# Redesigning a nanobody against ApaG

Our target was the bacterial protein ApaG.

Target sequence: MNTSSLGDNIQIHIETAYLNEQSDPEAHRYVFSYHITITNHNSFPVQLISRRWVITDGNEQIQEVMGEGVVGEQPVIQPGESYSYTSGTVLPTEVGSMQGHYAMVSEALGEFIAPIPPFTLALPNALH

Starting nanobody, numbered sequentially along the chain: EVQLVESGGGLVQAGGSLRLSCVASGINAIFLNAAWYRQPPGNERDWVATISLSSTKYADSVKGRFTVSRDNAKNTLYLQMNSLEPEDTATYYCWDDTNGIWGQGTLVTVSS

Structure prediction before any mutation:
């Protein structure tokens, strides 16, 4: 199976948290962490090259972040193995969302995109 | 937009110390995951140290001599460099992983 299968073989699991001690609600600064686990279900190694994030806050304002690597690394993920990292973001609102993609490469098939499904950032009791 | 400005570079004798600073400015300025890199003259940019939400990591060549830290009240990332060696000569760059941006660099020259 050709074009759609490469991204489908990269599994992305995401866990988020609100970082109360690093936040300042009176200054409209809400800090969140996200812990991402990337699992390579392909039969060949893949290397993460770059990421693109689209971050939407509770006022529907959009920020875009692009950069090489993640947390200073461009990991090579062997078949059946996982790579995990934790990063974070600041929102001006108690709730928002993130989505995007990783740009990846393999020697077998060249460059491809692994989509990152949308996930929510919210304070534990954000319905006030 | 976030911008990064490094400072604290200069000429120092081997065995000496320097403290580099990287100040982040802008509406979303905060150091969550950040790093220092260096580019020796005529060479590629090398990773030096990373500070994450819960830990720090160092390249083997600098372990025990360099310390990365941050002060988010001042939106500043630091690199304390002790026991400097001529091989530490490079332009040092601050990397803000959260916003995907580099600073402009500060030159460190270590003379023997």
């Amino acid at each position: 199976m050709n074009t759609s299968s490469l991204g489908d073989n990269i599994q992305i699991h995401i866990e988020t948290a609100y970082l109360n001690e690093q936040s300042d609600p009176e200054a409209h600064r809400y800090v969140f962490s996200y812990h991402i686990t990337i699992t390579n279900h392909n039969s060949f190694p893949v290397q993460l090259i770059s990421r693109r994030w689209v971050i939407t806050d509770g006022n529907e304002q959009i920020q875009e972040v692009m950069g090489e690597g993640v947390v200073g690394e461009q990991p090579v993920i062997q078949p059946g193995e996982s790579y995990s990292y934790t990063s974070g973001t600041v929102l001006p609102t108690e709730v928002g969302s993130m989505q995007g993609h990783y740009a990846m490469v393999s020697e077998a098939l060249g460059e491809f995109i692994a989509p990152i499904p949308p996930f929510t950032l919210a304070l534990p009791n954000a319905l006030h | 937009e976030v911008q990064l400005v490094e400072s604290g570079g200069g000429l120092v004798q081997a065995g000496g110390s320097l403290r580099l600073s990287c100040v982040a400015s802008g509406i979303n300025a905060i150091f969550l995951n950040a790093a220092w890199y260096r580019q020796p003259p005529g060479n590629e940019r090398d990773w030096v140290a990373t500070i994450s939400l819960s830990s720090t990591k160092y390249a083997d060549s600098v372990k025990g001599r360099f310390t990365v830290s941050r002060d988010n009240a001042k939106n500043t990332l630091y690199l304390q460099m002790n026991s400097l060696e001529p091989e530490d000569t490079a332009t040092y760059y601050c990397w803000d992983d959260t916003n995907g941006i580099w600073g402009q660099g500060t030159l460190v020259t270590v003379s023997s």

Every structure and binding effect you will meet here was computed, and none was measured.

## 1. D97Y

We began with D97Y, in the binder's CDR3. If tested, this mutant should come out far behind the starting design, our first template.

Asp97 had formed a salt bridge and a backbone hydrogen bond with the target's Arg51. It also lay against the target's Val71 and hydrogen-bonded to its backbone. With tyrosine, no reliable complex could be modelled. Presumably a bulky, neutral ring could not stand in for a small carboxylate beside arginine. We kept Asp97.

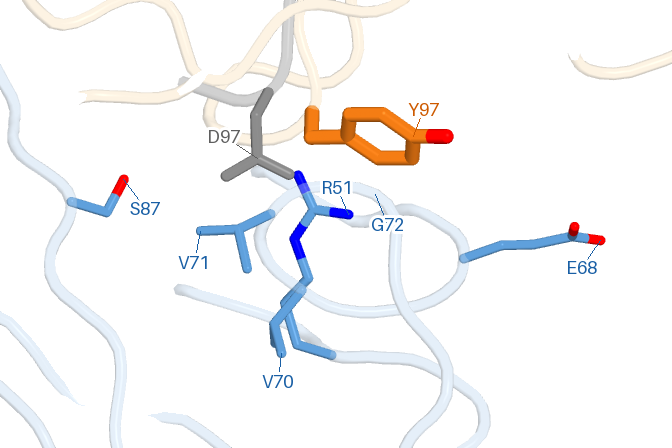
D97Y near the target's Arg51 and Val71, with the old side chain in gray, the new one in orange and target residues in blue. In every panel, a dashed line is a polar contact in that particular model; the text goes by what most predictions agree on, which may be fewer bonds.

## 2. N28L

The predicted effect of N28L, in CDR1, was positive.

Asn28 had only grazed the target's Gln63 and Val90, whereas leucine settled against Val90. The binder's neighbouring Ile27 also gained a backbone hydrogen bond to the target's Arg29. Valine offers an amide no side-chain hydrogen bond, so a hydrocarbon was probably the more suitable partner. This mutant became the template.

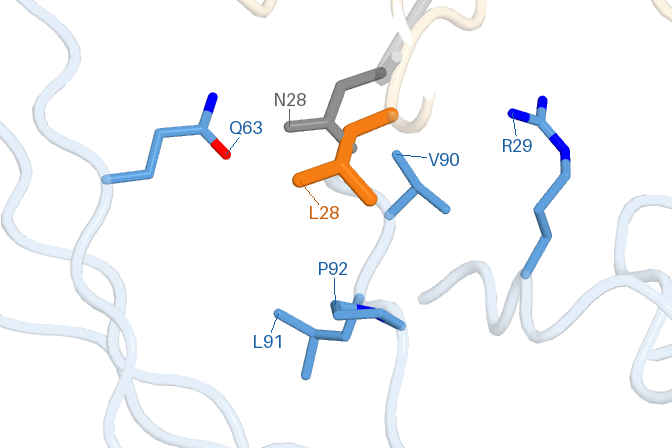
N28L with the target's Arg29, Gln63 and Val90.

## 3. G100N

The G100N mutant, altered in CDR3, was expected to bind about as well as the template.

Gly100 had sat at the fringe of the target's Arg51, Val65 and Met66. Asparagine reached the Met66 backbone with a hydrogen bond. Elsewhere, the binder's Asn75 bonded to the target's Arg29, and its Trp95 met the target's Gly72. Why no gain? The contacts don't say, though new hydrogen bonds often just replace bonds to water. Glycine stayed.

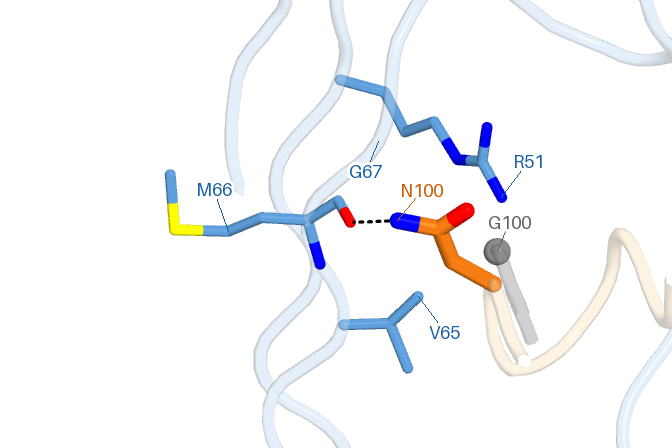
G100N with the target's Arg51, Val65 and Met66.

## 4. I27A and D97S

Next the binder was altered by I27A in CDR1 and D97S in CDR3. Its modelled grip loosened greatly.

Alanine preserved the backbone hydrogen bond from position 27 to the target's Arg29. Serine, however, merely brushed the target's Arg51, losing the salt bridge and the hydrogen bonds to Arg51, Val71 and Gly72. That makes D97S the likelier cause, although the swaps came together. We kept neither.

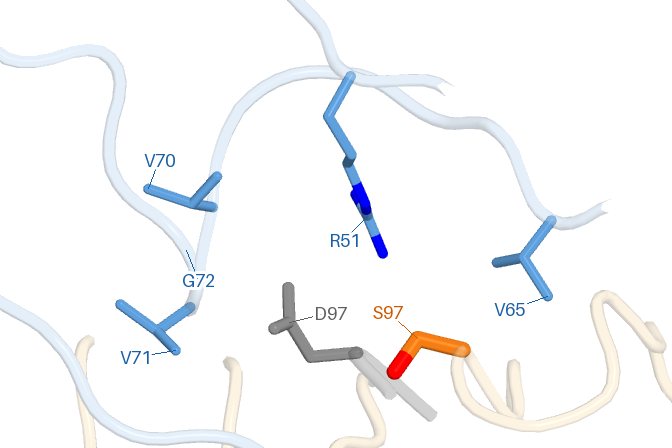
D97S with the target's Arg51, Val71 and Gly72.

## 5. L53F and N99R

Now to L53F in CDR2, with N99R in CDR3: the pair improved predicted affinity.

Leu53 had made only glancing contacts, but phenylalanine spread across the target's Leu19, Ser33, Thr86, Ser87 and Gly88. Arg99 gave up asparagine's hydrogen bond to the target's Gln63 and made little contact in return.

The binder's CDR1 contacts changed too. Leu28 gained contact with the target's Arg29, Ile27 and Ala29 lost their backbone bonds to it, and Ile30 eased off the target's Val90. The ring's broad coverage is a tempting explanation, but neither swap was tried alone. Both entered the template.

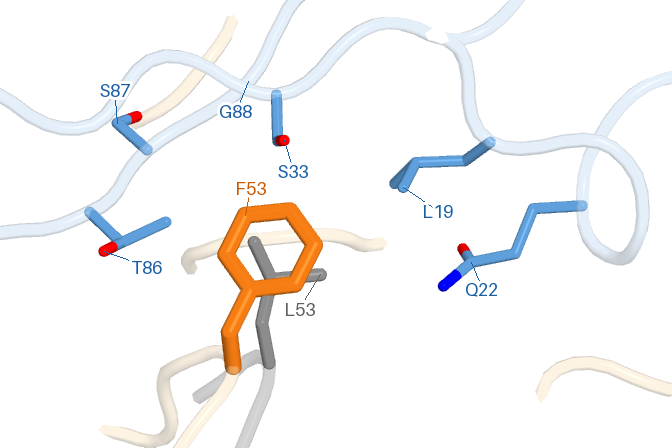
L53F with the target's Leu19, Ser33, Thr86, Ser87 and Gly88.

## 6. N33V

If N33V, in CDR1, were tested, it should come out ahead of the template.

Asn33 had hydrogen-bonded to the target's Ser87 and to the backbone of its Thr86. Valine lost those bonds while still resting against the target's Val71 and Ser87. Notice that the prediction improved anyway. Perhaps the bonds had not repaid the cost of stripping water from an amide beside nonpolar Val71. We carried Val33 forward.

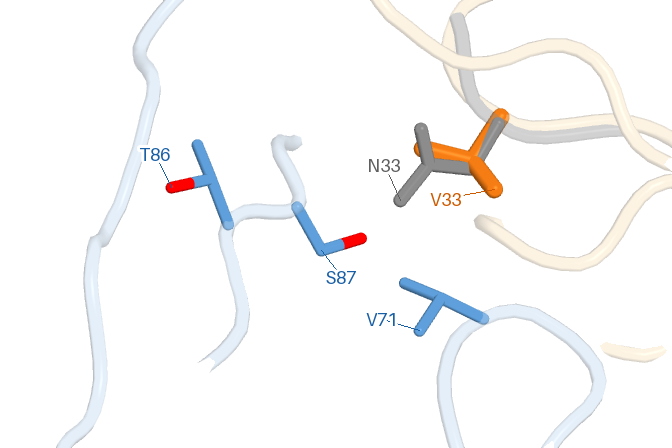
N33V with the target's Val71, Thr86 and Ser87.

## 7. V33F and D97L

The computed effect of V33F with D97L was strongly negative.

Phe33 kept valine's contacts and added the target's Thr86. Leu97 touched the target's Val71 and retained the backbone bond to Arg51, but lost the salt bridge and the hydrogen bond to Val71. Farther away, the binder's Leu28 reached the target's Leu91, while its Lys57 and Trp95 parted from the target's Glu73 and Gly67, respectively.

Losing the charge at 97 probably hurt, though crowding at 33 may have contributed. The template stood.

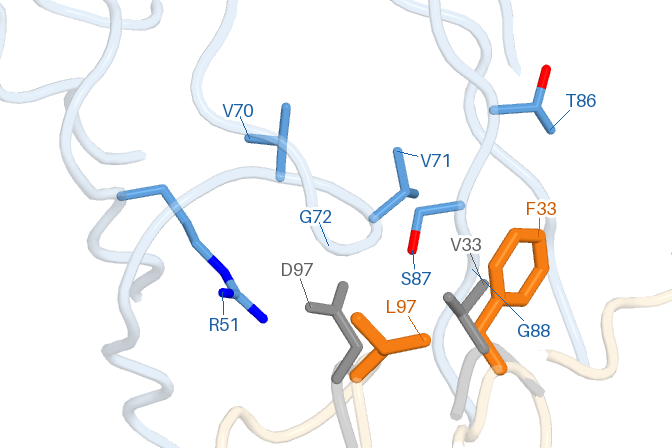
V33F and D97L with the target's Arg51, Val71, Thr86 and Ser87.

## 8. L32Y and F53I

The mutant combining L32Y in CDR1 with F53I was expected to bind far less avidly than the template.

Leu32 had nestled against the target's Val31, Gly88 and Thr89. Tyrosine left Val31 and Thr89 and lay against Leu19, Ser87 and Gly88, which the binder's Phe53 had been covering. Ile53 held on to the target's Thr86 alone. The two positions seem to share one surface, and either swap could have spoiled the fit. Both were dropped.

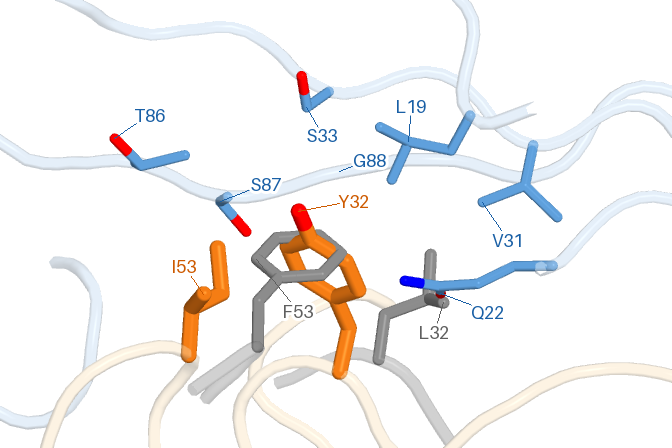
L32Y and F53I with the target's Leu19, Val31, Thr86, Ser87 and Gly88.

## 9. L32M

Here the binder was altered by L32M alone, and its predicted hold weakened.

Methionine kept the target's Gly88 and Thr89 but traded Val31 for Val90. Both side chains are nonpolar and similar in size, so shape probably mattered: branched leucine may fit beside Val31 better than a flexible, unbranched chain does. Leu32 remained.

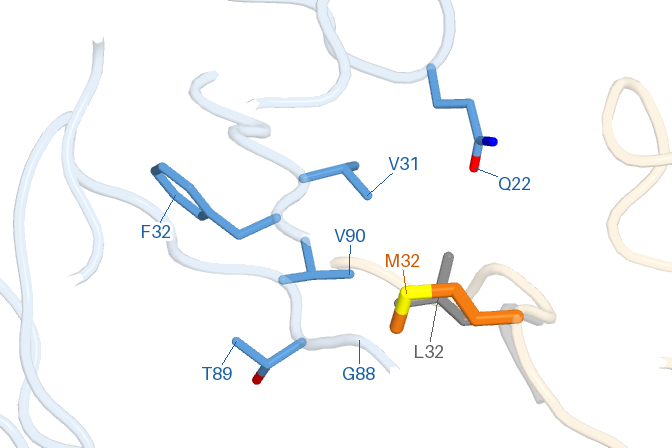
L32M with the target's Val31, Gly88, Thr89 and Val90.

## 10. V33I and F53D

Consider V33I with F53D: together they reduced predicted affinity.

Ile33 met the target's Val71 and Ser87, just as valine had. Asp53 only skimmed the target's Gln22, giving up the ring's contacts with Leu19 and the Thr86 to Gly88 strand. A short, charged side chain plausibly suited that uncharged patch poorly, although we cannot clear isoleucine. Neither swap went forward.

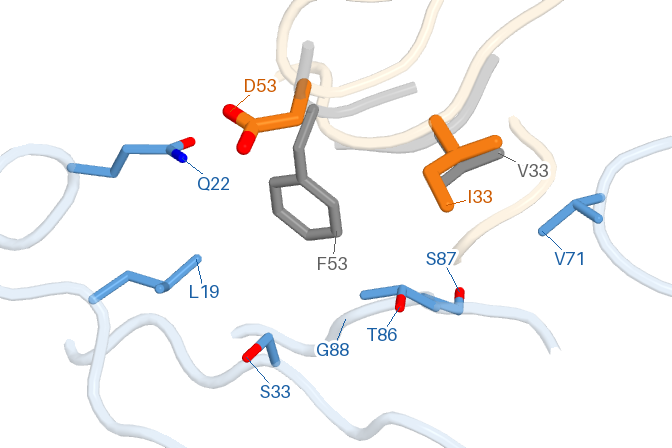
V33I and F53D with the target's Leu19, Gln22, Val71 and Ser87.

## 11. L32W and F53V

If L32W and F53V were tested together, they should fall far behind the template.

No trustworthy complex emerged, so we had no new contacts to read. Tryptophan may have been too large for leucine's place by the target's Val31 and Thr89, and valine too short to reach its Leu19. We left the template alone.

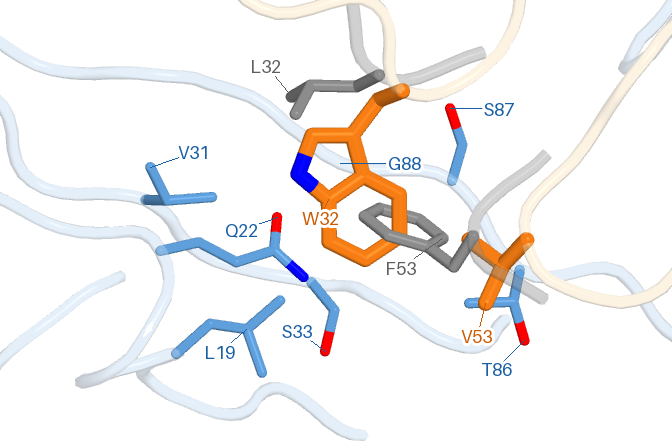
L32W and F53V with the target's Leu19, Val31, Ser87 and Gly88.

## 12. V33H and D97N

The predicted effect of V33H with D97N was sharply negative.

Again, the binder could not be placed with confidence. Asparagine has nearly the shape of aspartate but cannot form its salt bridge with the target's Arg51, which hints that charge mattered. But histidine also brought a polar ring to valine's place beside the target's Val71, so the blame cannot be assigned. Both were discarded.

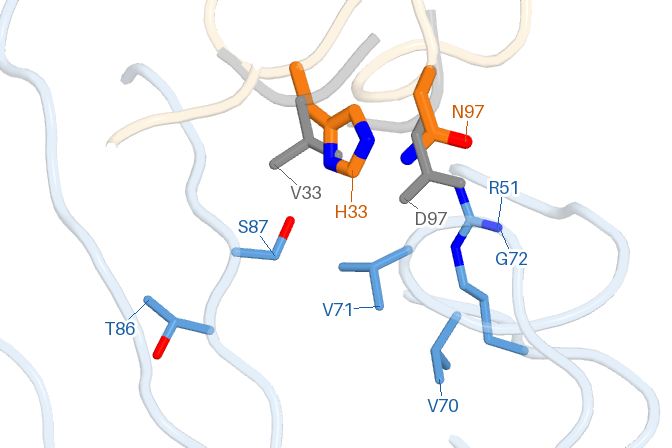
V33H and D97N with the target's Arg51, Val71 and Ser87.

## 13. I27R and T98V

The mutant carrying I27R in CDR1 and T98V in CDR3 was expected to bind more avidly than the template.

By now Ile27 had no steady contact, and arginine came only lightly against the target's His28 and Pro92. Thr98 had hovered near several target residues, including Ser87, Gly88 and Thr89, whereas valine sat firmly on Gly88.

Valine is essentially threonine with a methyl for the hydroxyl, and glycine leaves a strand's surface open to such a group. That may explain the gain, but Arg27 could share the credit. The template took both.

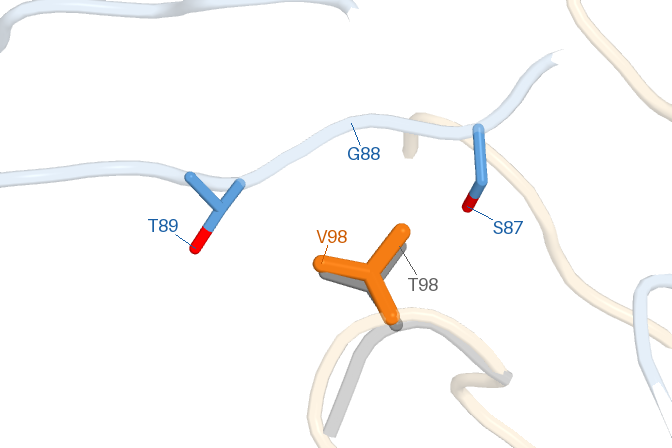
T98V with the target's Ser87, Gly88 and Thr89.

## 14. D97E and V98H

The binder was then altered by D97E and V98H, neighbours in CDR3. Its computed grip slackened.

Glutamate preserved the salt bridge and backbone bond with the target's Arg51 and the bond to Val71, and it leaned on Val70 and Val71. His98 covered the target's Thr89 as well as Gly88. The binder's Ile30 and Phe53 picked up the target's Val90 and Gly88, respectively, while its Trp95 lost Gly67.

These contacts do not readily explain the decline. The longer acid or the polar ring may have fitted less comfortably. We kept Asp97 and Val98.

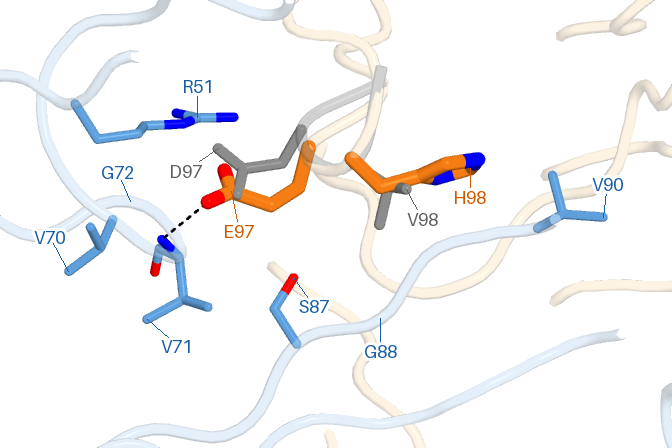
D97E and V98H with the target's Arg51, Val70, Val71 and Gly88.

## 15. D97R

As for D97R, it severely weakened predicted affinity.

The swap put a long, positive side chain where aspartate had paired with the target's Arg51, and no dependable complex resulted. Charge repulsion is the natural inference, perhaps compounded by bulk. Asp97 stayed.

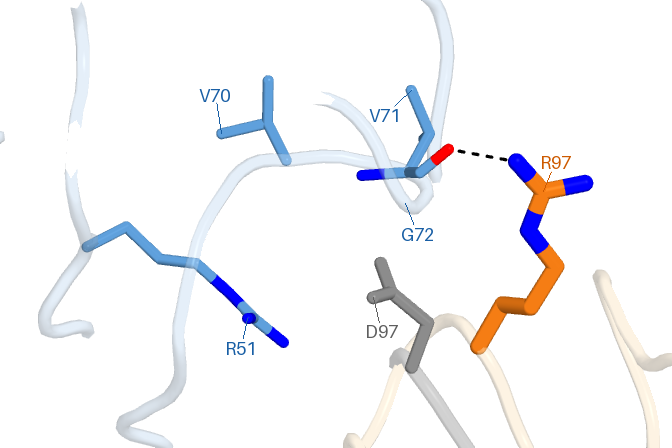
D97R with the target's Arg51, Val70, Val71 and Gly72.

## 16. V98I

If V98I were tested, it should come out about level with the template.

Isoleucine rested on the target's Gly88, as valine had, and its extra carbon found no new partner. Either branched, nonpolar side chain apparently served here. We retained valine.

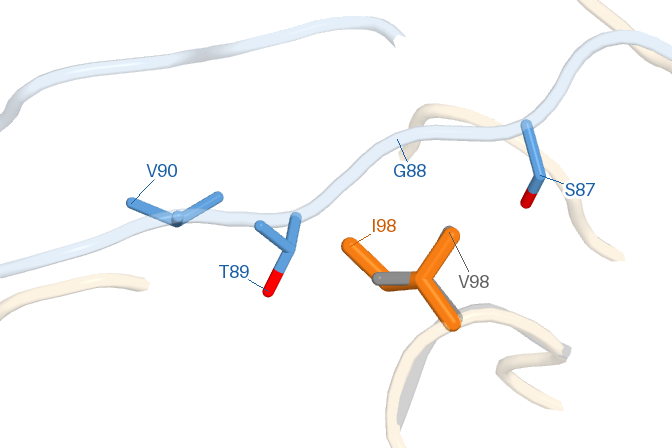
V98I with the target's Ser87, Gly88 and Thr89.

## 17. I30L and F53L

The computed effect of I30L in CDR1 with F53L was roughly neutral.

Ile30 had been in faint contact with the target's Gln22, Arg29 and Val90, and leucine closed in on Val90. Leu53 kept the target's Ser87 but lost Leu19. A gain may have offset a loss, or neither swap mattered much. Either way, the ring at 53 was not indispensable in this pairing. The template was unchanged.

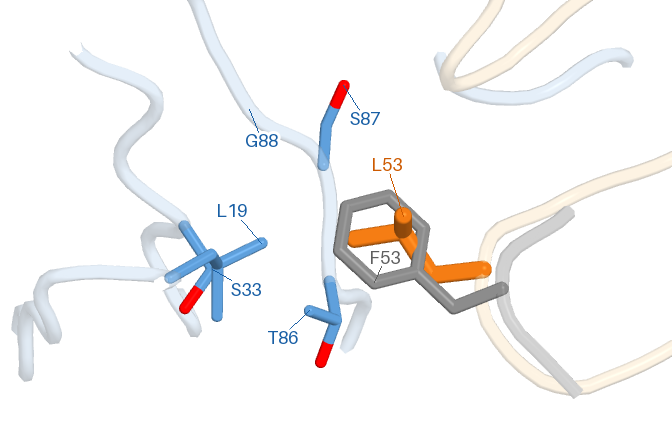
F53L with the target's Leu19, Ser87 and Gly88.

## What ApaG wants from a binder

The best design was mutant 13, carrying I27R, N28L, N33V, L53F, T98V and N99R. It was predicted to bind far better than the start, with a confidently modelled interface.

Final sequence: EVQLVESGGGLVQAGGSLRLSCVASGRLAIFLVAAWYRQPPGNERDWVATISFSSTKYADSVKGRFTVSRDNAKNTLYLQMNSLEPEDTATYYCWDDVRGIWGQGTLVTVSS

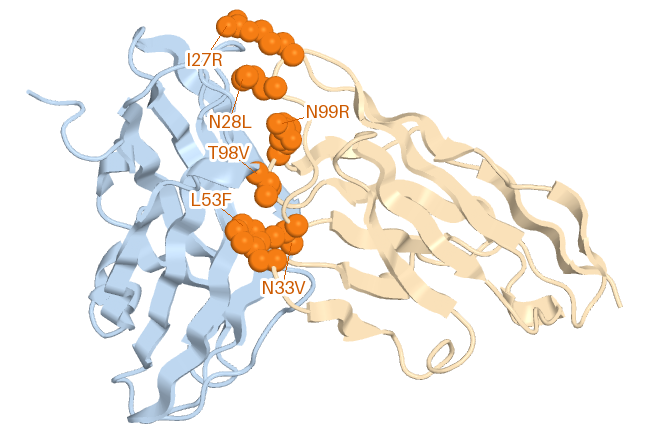
The whole final complex, with the target pale blue, the binder pale orange and the side chains that differ from the start as orange spheres.

So what did the predictions favor? Above all, they favored aspartate at binder position 97, paired with the target's Arg51 and bonded to the Val71 backbone. Every mutant that replaced it fell behind, although only tyrosine and arginine were tried alone.

Around that anchor, they favored well-fitted nonpolar side chains. The binder's Leu28 lay against the target's Arg29, Val90 and Pro92, its Leu32 against Val31, Gly88 and Thr89, and its Val33 against Val71 and Ser87. Position 98 accepted valine or isoleucine over the target's Gly88. Phe53 covered the target's Leu19 and Ser87, with leucine comparable when paired with Leu30. The binder's Lys57 salt bridge to Glu73 and Trp95 contact with Gly67 completed the interface, though neither position was varied.

The predictions argued against removing or reversing the charge at 97, and against methionine at 32. Less certainly, since these came in pairs, they disfavored rings at 32 and 33, histidine at 98, and aspartate, valine or isoleucine at 53. Added hydrogen bonds alone were no guarantee: a swap that gained them left predicted binding level, and one that gave them up improved it.